# Nanobody mutations against a Sel1 repeat protein

The starting design is a nanobody that sits with its CDR2 and CDR3 loops against strands and loops of a Sel1 repeat family protein from Pseudidiomarina donghaiensis. All structures and binding outcomes here are computed predictions, not measurements.

Target sequence: MAEFYFQQAITNDDLASLKAYIEWLDYYVDTTHAKAFPYVLRAAKKNDPKSMGRMSDHYLKGIGTAVNYGAARDWAARAISAGLEDAENELVLALLMSTPPSSTHWYSYTQNTRGGKLYTASSANYGPMNLSGRRIQYVLNLTKYGSIQTQHYDDIIFPREYTNFVTAYKVDCSQRELQEIGYLLLNGDKLVYEALESGRWGWGKPDSTSTTSRLLQRICN

Starting design: EVQLLESGGGLVQPGGSLRLSCAASGRTDIILAQGWFRQAPGKGREFVATIVVSNGLMYYGDSVKGRFTISRDNSKNTAYLQMNSLRAEDTAVYYCAALVSYSGKINRAKDYDYWGQGTQVTVSS

A model of the two together, with the target as the first chain:
Amino acid sequence: MAEFYFQQAITNDDLASLKAYIEWLDYYVDTTHAKAFPYVLRAAKKNDPKSMGRMSDHYLKGIGTAVNYGAARDWAARAISAGLEDAENELVLALLMSTPPSSTHWYSYTQNTRGGKLYTASSANYGPMNLSGRRIQYVLNLTKYGSIQTQHYDDIIFPREYTNFVTAYKVDCSQRELQEIGYLLLNGDKLVYEALESGRWGWGKPDSTSTTSRLLQRICN
Amino acid sequence: EVQLLESGGGLVQPGGSLRLSCAASGRTDIILAQGWFRQAPGKGREFVATIVVSNGLMYYGDSVKGRFTISRDNSKNTAYLQMNSLRAEDTAVYYCAALVSYSGKINRAKDYDYWGQGTQVTVSS
Repeated sequence: MAEFYFQQAITNDDLASLKAYIEWLDYYVDTTHAKAFPYVLRAAKKNDPKSMGRMSDHYLKGIGTAVNYGAARDWAARAISAGLEDAENELVLALLMSTPPSSTHWYSYTQNTRGGKLYTASSANYGPMNLSGRRIQYVLNLTKYGSIQTQHYDDIIFPREYTNFVTAYKVDCSQRELQEIGYLLLNGDKLVYEALESGRWGWGKPDSTSTTSRLLQRICN
Repeated sequence: EVQLLESGGGLVQPGGSLRLSCAASGRTDIILAQGWFRQAPGKGREFVATIVVSNGLMYYGDSVKGRFTISRDNSKNTAYLQMNSLRAEDTAVYYCAALVSYSGKINRAKDYDYWGQGTQVTVSS
């Protein structure tokens, strides 16, 4: 049964056969998902948005390929343009991993009331992209603290320690609105937690005295 | 362990203005967003406005956009709702609320964990 599907995938090179083979490889052959890489690549080249998003994940994590944050970014952006909104998470991670907090590319633009310094980096931005009637830039805000911080969380006590707090935004400069995608906690350059959820709170306008108003001033113009 | 103390309600003529205040105390470091819902007699709680503490993004219900302005003084842990061009349909009890769960939705009353006592706003000639 499985060998028959292999033969169809190889011979016809059609999208449905490729996707069936990928599922079989993942479930029965290789739970690391590395062996599926060349077939995911073929499906992504046939403009399948989910396969595009998965290509980004392969390059982010080095699954069946070497880690490549540039390729991860580019495949995530293609997936987003093809309508896969969840690929925004992979885009954010690719931007952060290519410009970790220790990078000299981060430039301070303000400070918050808790003593955190706020930074942007053009290498941690992506866009513009035309999506859903908006011209969108992806922007990371890095907040650095001089001491270890501890996060409280929901109903579950997870004392997460971090020194760097990253907030990910979609920015619409023409409307001067932002949409938060989520946040990431890092200890130095090490990712310790992610809470990414595309479109979580919708589009909002920054209060004129807010840090996001200052972020817009830096990004838009 | 967050307490919300509201003030600023009252009686006002149509077209008039009021400013509501909501001072947070206790464990204010866990507050992600602070805002208002309102409840008119015989209706459910309607989203009015909220402001995200960490980044200052402001969100408004459709019925109040352009007329109401939310703000927050983070040093005082106090949110303000400036209500302009008031109409009879704005008559309601206004409840300050604080969101502390990152999985919560900004405009969904059931996701807010802490609530003020409510303040009456009456718009009448």

Numbering is sequential along each chain, not an antibody scheme. In CDR2, Gly56 and Met58 pair backbone to backbone with target Asp207 and Lys205. Binder Val52, Tyr59, Tyr102 and Ile106 gather around target Trp201, while binder Asn55 and Tyr102 hydrogen-bond to target Glu180. Each trial mutates the parent, meaning the best design so far.

## Trial 1: Gly56 to Pro, Leu57 to Val, Ile106 to Tyr

These mutations, applied to the starting design, yield a far looser predicted binder. In the parent, Leu57 rests on target Leu178, Lys205 and Pro206. The variant has no reliable pose, so its contacts are unknown. Proline lacks an amide hydrogen and may disturb the backbone pairing with target Asp207, but the shorter valine or bulkier tyrosine could also matter.

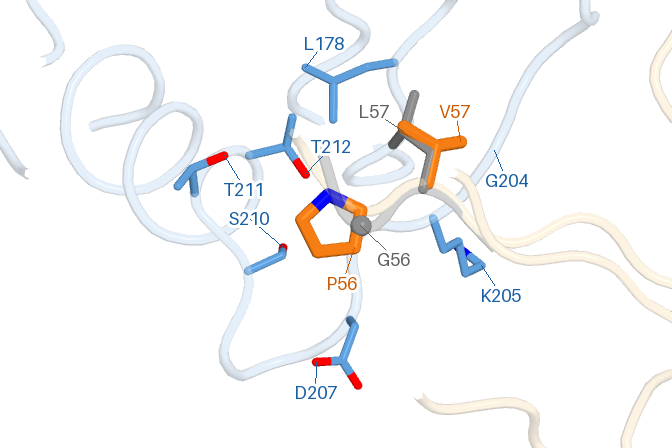
Leu57 to Val and Gly56 to Pro, overlaid on the parent's pose near target Leu178, Lys205 and Asp207, with old side chains gray, new ones orange and target residues blue. The close-ups each come from a single predicted structure, whose polar contacts are dashed; the text follows the consensus of the predictions, so the two can differ.

## Trial 2: Tyr102 to Arg, Lys105 to Tyr

Following these CDR3 mutations, predicted binding is enhanced. Arg102 replaces a hydrogen bond to target Glu180 with a salt bridge and still lies against target Tyr183. Tyr105 meets target Arg200, whereas Lys105 had no lasting contact. Charge pairing and added packing may both help. This variant becomes the parent.

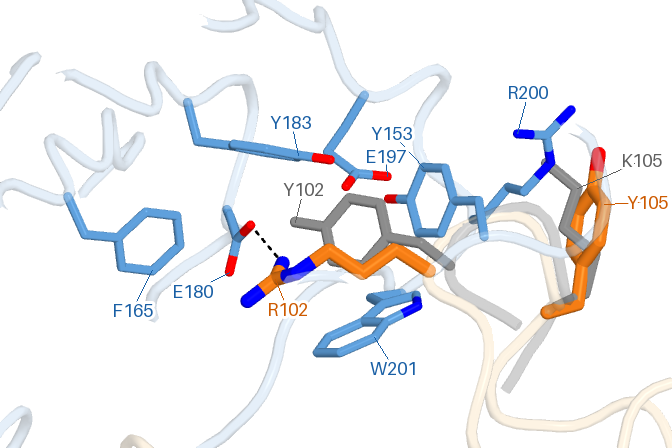
Tyr102 to Arg and Lys105 to Tyr, with target Glu180, Tyr183 and Arg200.

## Trial 3: Gly56 to Asp, Tyr59 to Leu, Gly104 to Asn, Ile106 to Tyr

The predicted binding call for this set is a large loss. No dependable pose emerges. The set replaces two glycines whose backbones bond to target Asp207 and Trp201, and removes the ring lying along target Trp201 to Gly204. Any of the four mutations could be responsible.

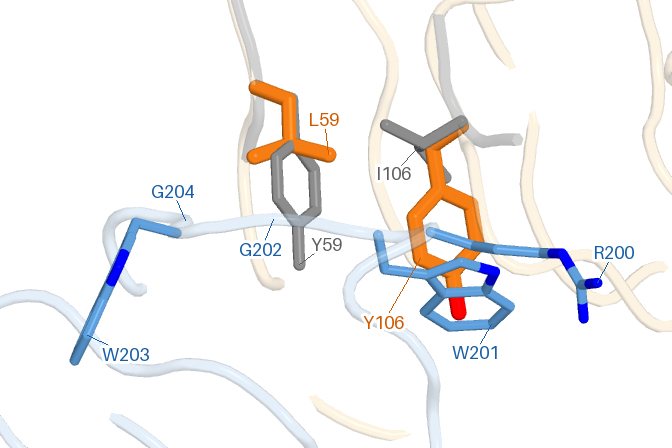
Tyr59 to Leu and Ile106 to Tyr, overlaid on the parent's pose beside target Arg200 to Gly204.

## Trial 4: Arg102 to Lys, Gly104 to Ala

Were the parent to take on this pair, the expected result would be a loss of binding. Lys102 keeps the salt bridge to target Glu180, and Ala104 keeps the backbone bond to target Trp201. Binder Asn55 loses its hydrogen bond to target Tyr169, but contacts at the mutated sites do not explain the decline.

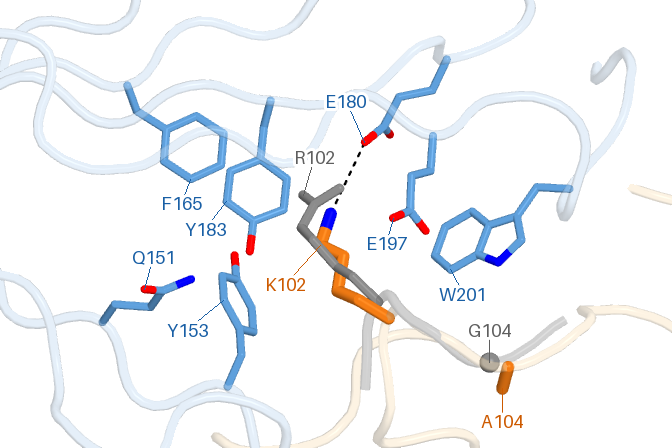
Arg102 to Lys and Gly104 to Ala, with target Tyr153, Glu180 and Trp201.

## Trial 5: Asp29 to Glu, Arg102 to Phe

Carrying these mutations, the nanobody is predicted to bind worse than the parent. Glu29 in CDR1 gains a backbone hydrogen bond to target Arg114. Phe102 nestles against target Gln151, Phe165 and Tyr183 but cannot form the salt bridge to target Glu180. The new packing may not repay the lost charge pair.

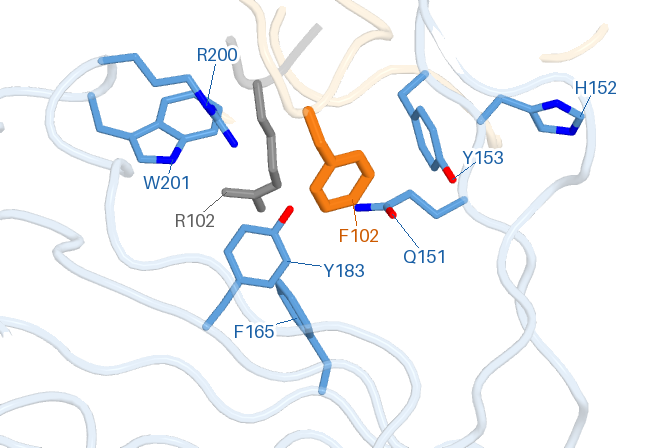
Arg102 to Phe, with target Gln151, Phe165 and Tyr183.

## Trial 6: Asp29 to Phe, Leu32 to Ile, Ser54 to Arg, Lys110 to Glu

This set yields a tighter predicted binder. Ser54 only grazed the target, whereas Arg54 reaches across target Phe165 and forms a salt bridge with target Glu180. Binder Arg102 now pairs with target Glu197, so each arginine has an acidic partner. In CDR1, Phe29 meets target His152, and Ile32 adds target Tyr153 to the existing Trp201 contact. Position 110 makes no steady contact either way. No single mutation can be credited, and all four pass into the new parent.

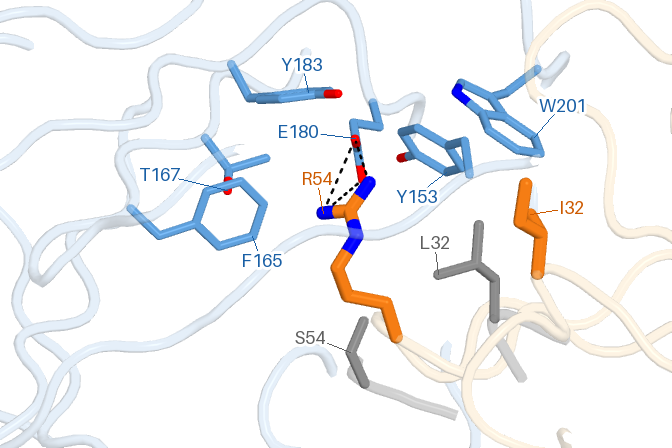
Ser54 to Arg and Leu32 to Ile, with target Tyr153, Phe165, Glu180 and Trp201.

## Trial 7: Phe29 to Tyr, Arg54 to Tyr, Leu57 to Ser, Leu99 to Met

The computed call for these mutations is a large loss of binding. The variant cannot be placed with confidence. Tyr54 lacks the charge that paired with target Glu180, and Ser57 offers little nonpolar surface to target Leu178. Both are plausible causes, though neither is tested alone.

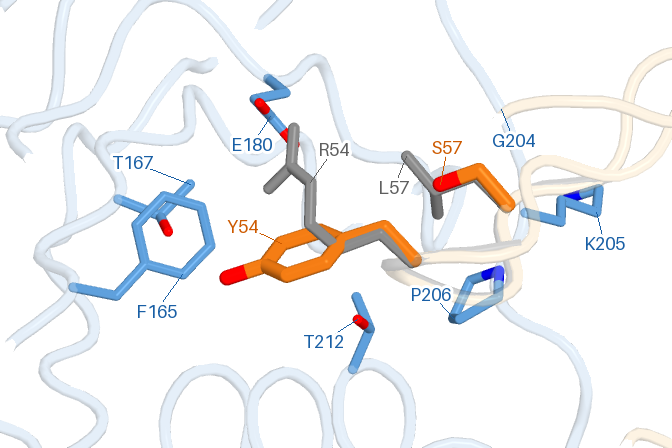
Arg54 to Tyr and Leu57 to Ser, overlaid on the parent's pose near target Phe165, Glu180 and Pro206.

## Trial 8: Ser103 to Asn, Ile106 to Thr

Were the parent to adopt this CDR3 pair, predicted binding would be about the same. Asn103 brushes target Arg200 as serine did, and Thr106 keeps the contact with target Trp201, suggesting that a smaller branched side chain suffices there. Binder Arg102 switches its salt bridge from target Glu197 to Asp155. The parent is retained.

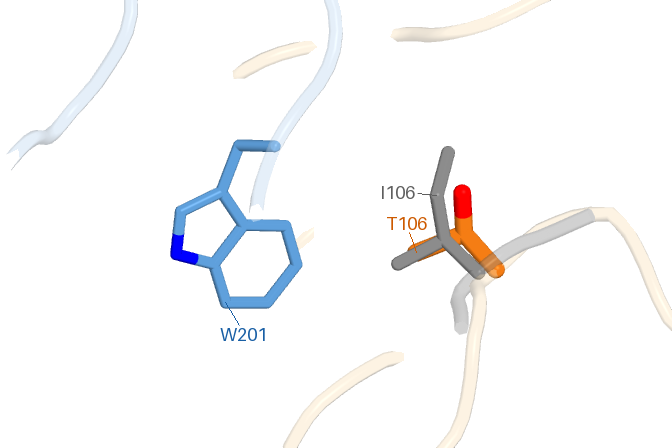
Ile106 to Thr, with target Trp201.

## Trial 9: Val52 to Ser, Tyr59 to Gly, Ser101 to Ala, Tyr105 to Pro

Carrying this set, the nanobody is predicted to bind far worse than the parent. There is no trustworthy pose to inspect. Parent Ser101 and Tyr105 only skim target Arg200, but Val52 and Tyr59 together cover target Trp201 to Gly204. Stripping that cover may be costly, and proline could also reshape CDR3.

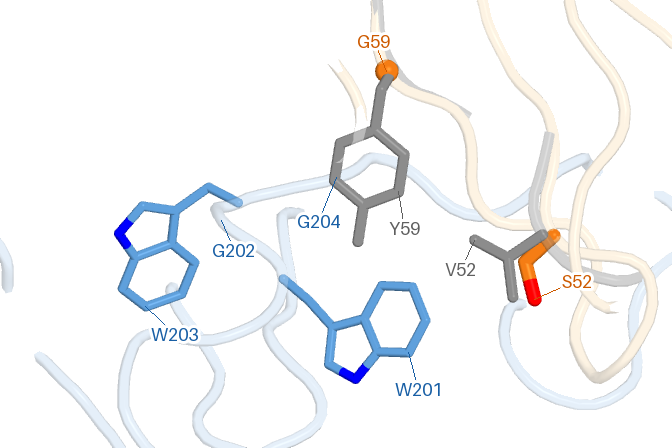
Tyr59 to Gly and Val52 to Ser, overlaid on the parent's pose beside target Trp201 to Gly204.

## Trial 10: Tyr59 to Trp, Gly104 to Tyr

Following these mutations, modelled binding is sharply reduced. Trp59 stays on the same stretch, hydrogen-bonding to the backbone of target Trp201 and Trp203 instead of Gly202. Tyr104 makes only glancing contact, and binder positions 102 and 104 both lose backbone bonds to target Arg200. Bulk at 104 may displace CDR3, although Trp59 could share the blame.

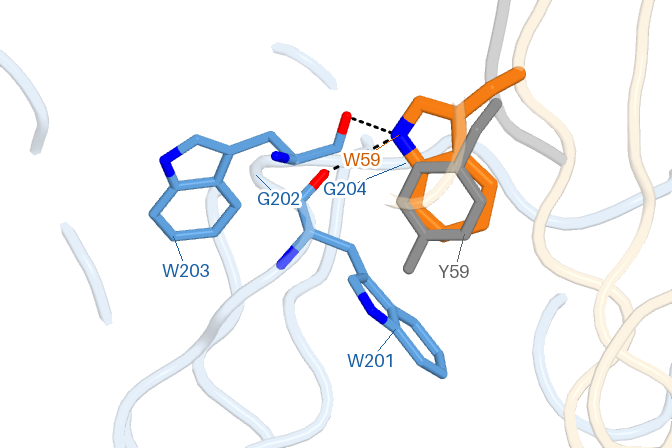
Tyr59 to Trp, with target Trp201 to Gly204.

## Trial 11: Ile32 to Val, Tyr59 to Asn

The prediction for this pair is a large loss of binding. The variant's placement is uncertain. Both side chains shrink, which probably thins the packing of position 32 on target Tyr153 and Trp201, and of position 59 along target Gly202 to Gly204.

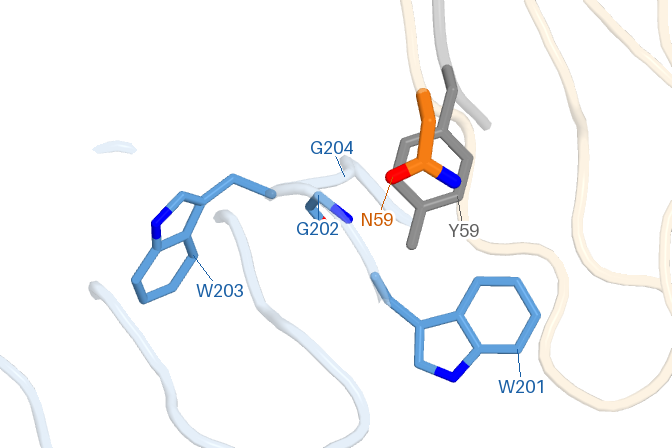
Tyr59 to Asn, overlaid on the parent's pose beside target Trp201 to Gly204.

## Trial 12: Asn55 to Asp, Met58 to Leu, Arg102 to Tyr

Were the parent to take on these mutations, a large loss of binding would be expected. Asn55 hydrogen-bonded to target Glu180, whereas Asp55 puts a negative charge beside it. Tyr102 contacts target Tyr183 and Trp201 but gives up the salt bridge to target Glu197. Leu58 preserves the backbone pairing with target Lys205. A poorer charge match to this acidic patch is a likely explanation.

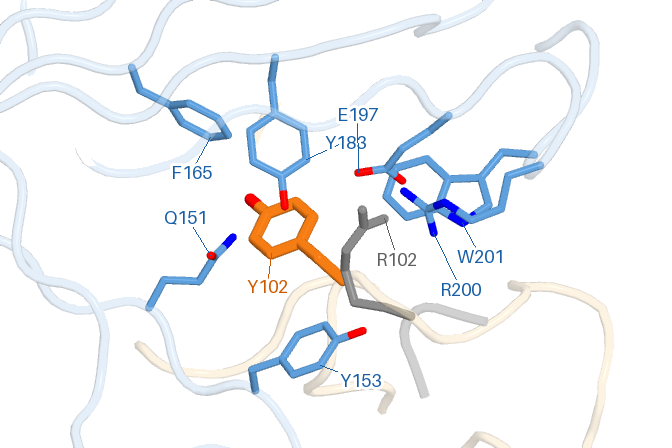
Arg102 to Tyr, with target Tyr183, Glu197 and Trp201.

## Trial 13: Leu57 to Ile, Met58 to Thr, Asp113 to Asn

Carrying these mutations, the nanobody is predicted to bind better than the parent. Ile57 keeps target Leu178 and trades target Lys205 and Pro206 for Tyr169, Gly204 and Thr212. Thr58 retains the backbone pairing with target Lys205, and its hydroxyl adds a bond to that same backbone. Position 113 makes no stable contact before or after. A closer CDR2 fit may explain the gain, which comes even though binder Arg102 loses its bridge to target Glu197. All three mutations are carried forward.

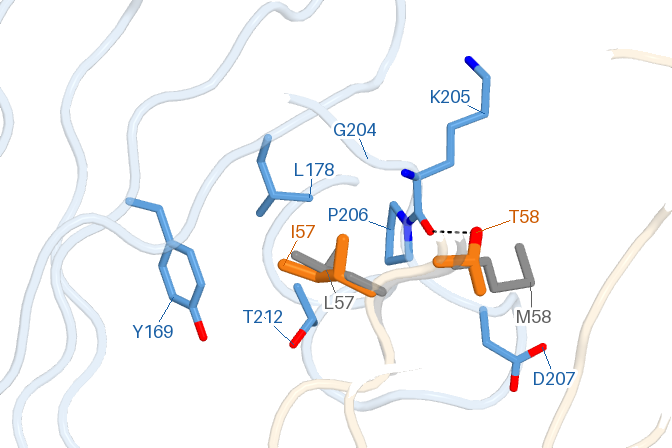
Leu57 to Ile and Met58 to Thr, with target Tyr169, Leu178, Lys205 and Thr212.

## Trial 14: Val52 to Phe, Tyr59 to Gln

This pair, applied to the new parent, yields a looser predicted binder. Phe52 touches target Trp201 as valine did. Gln59 keeps the hydrogen bond to the backbone of target Gly202 but loses the packing along Gly202 to Gly204, suggesting that the bond alone cannot replace the ring. Binder Ile57 also loses contact with target Thr212.

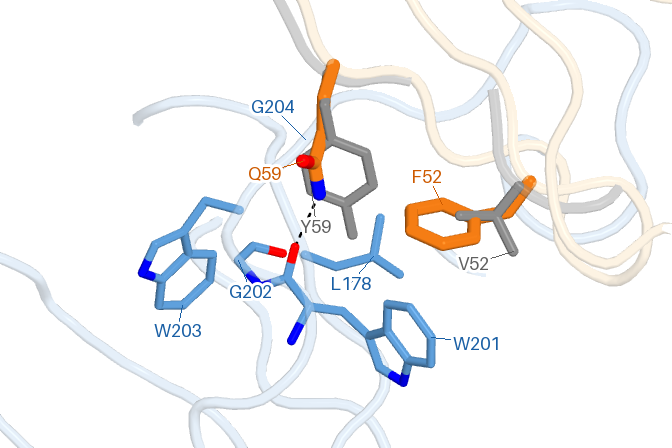
Tyr59 to Gln and Val52 to Phe, with target Leu178 and Trp201 to Gly204.

## The final design

The best design combines the mutations of trials 2, 6 and 13. It is predicted to bind far better than the start, with a confidently modelled interface.

Final sequence: EVQLLESGGGLVQPGGSLRLSCAASGRTFIIIAQGWFRQAPGKGREFVATIVVRNGITYYGDSVKGRFTISRDNSKNTAYLQMNSLRAEDTAVYYCAALVSRSGYINRAEDYNYWGQGTQVTVSS

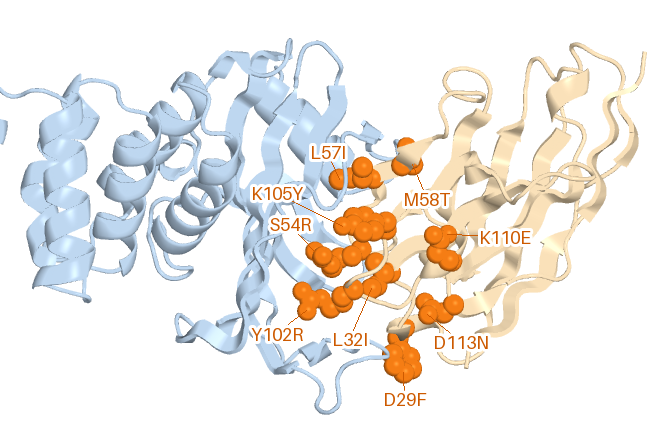
The final complex, with the target pale blue, the binder pale orange and side chains that differ from the start as orange spheres.

## What this target wants

The predictions favor a CDR2 whose backbone pairs with target Lys205 and Asp207, with glycine at binder position 56, a branched nonpolar residue at 57 and threonine at 58. They favor Tyr59 along target Gly202 to Gly204. Every variant replacing it fares worse, though always alongside other mutations.

Near target Glu180, they favor positive or neutral hydrogen-bond donors, namely binder Arg54 and Asn55. Arginine is also preferred at 102, perhaps for more than charge: in the final design it has no salt bridge, but lies against target Tyr153 and hydrogen-bonds to target Tyr193. Binder Phe29 and Ile32 cover target His152 and Tyr153, while binder Val52 and Ile106 contact target Trp201, with threonine apparently tolerated at 106.

The combinations to avoid, on these predictions, put an acid beside target Glu180, strip packing from binder positions 57 or 59, or replace binder Gly56 or Gly104.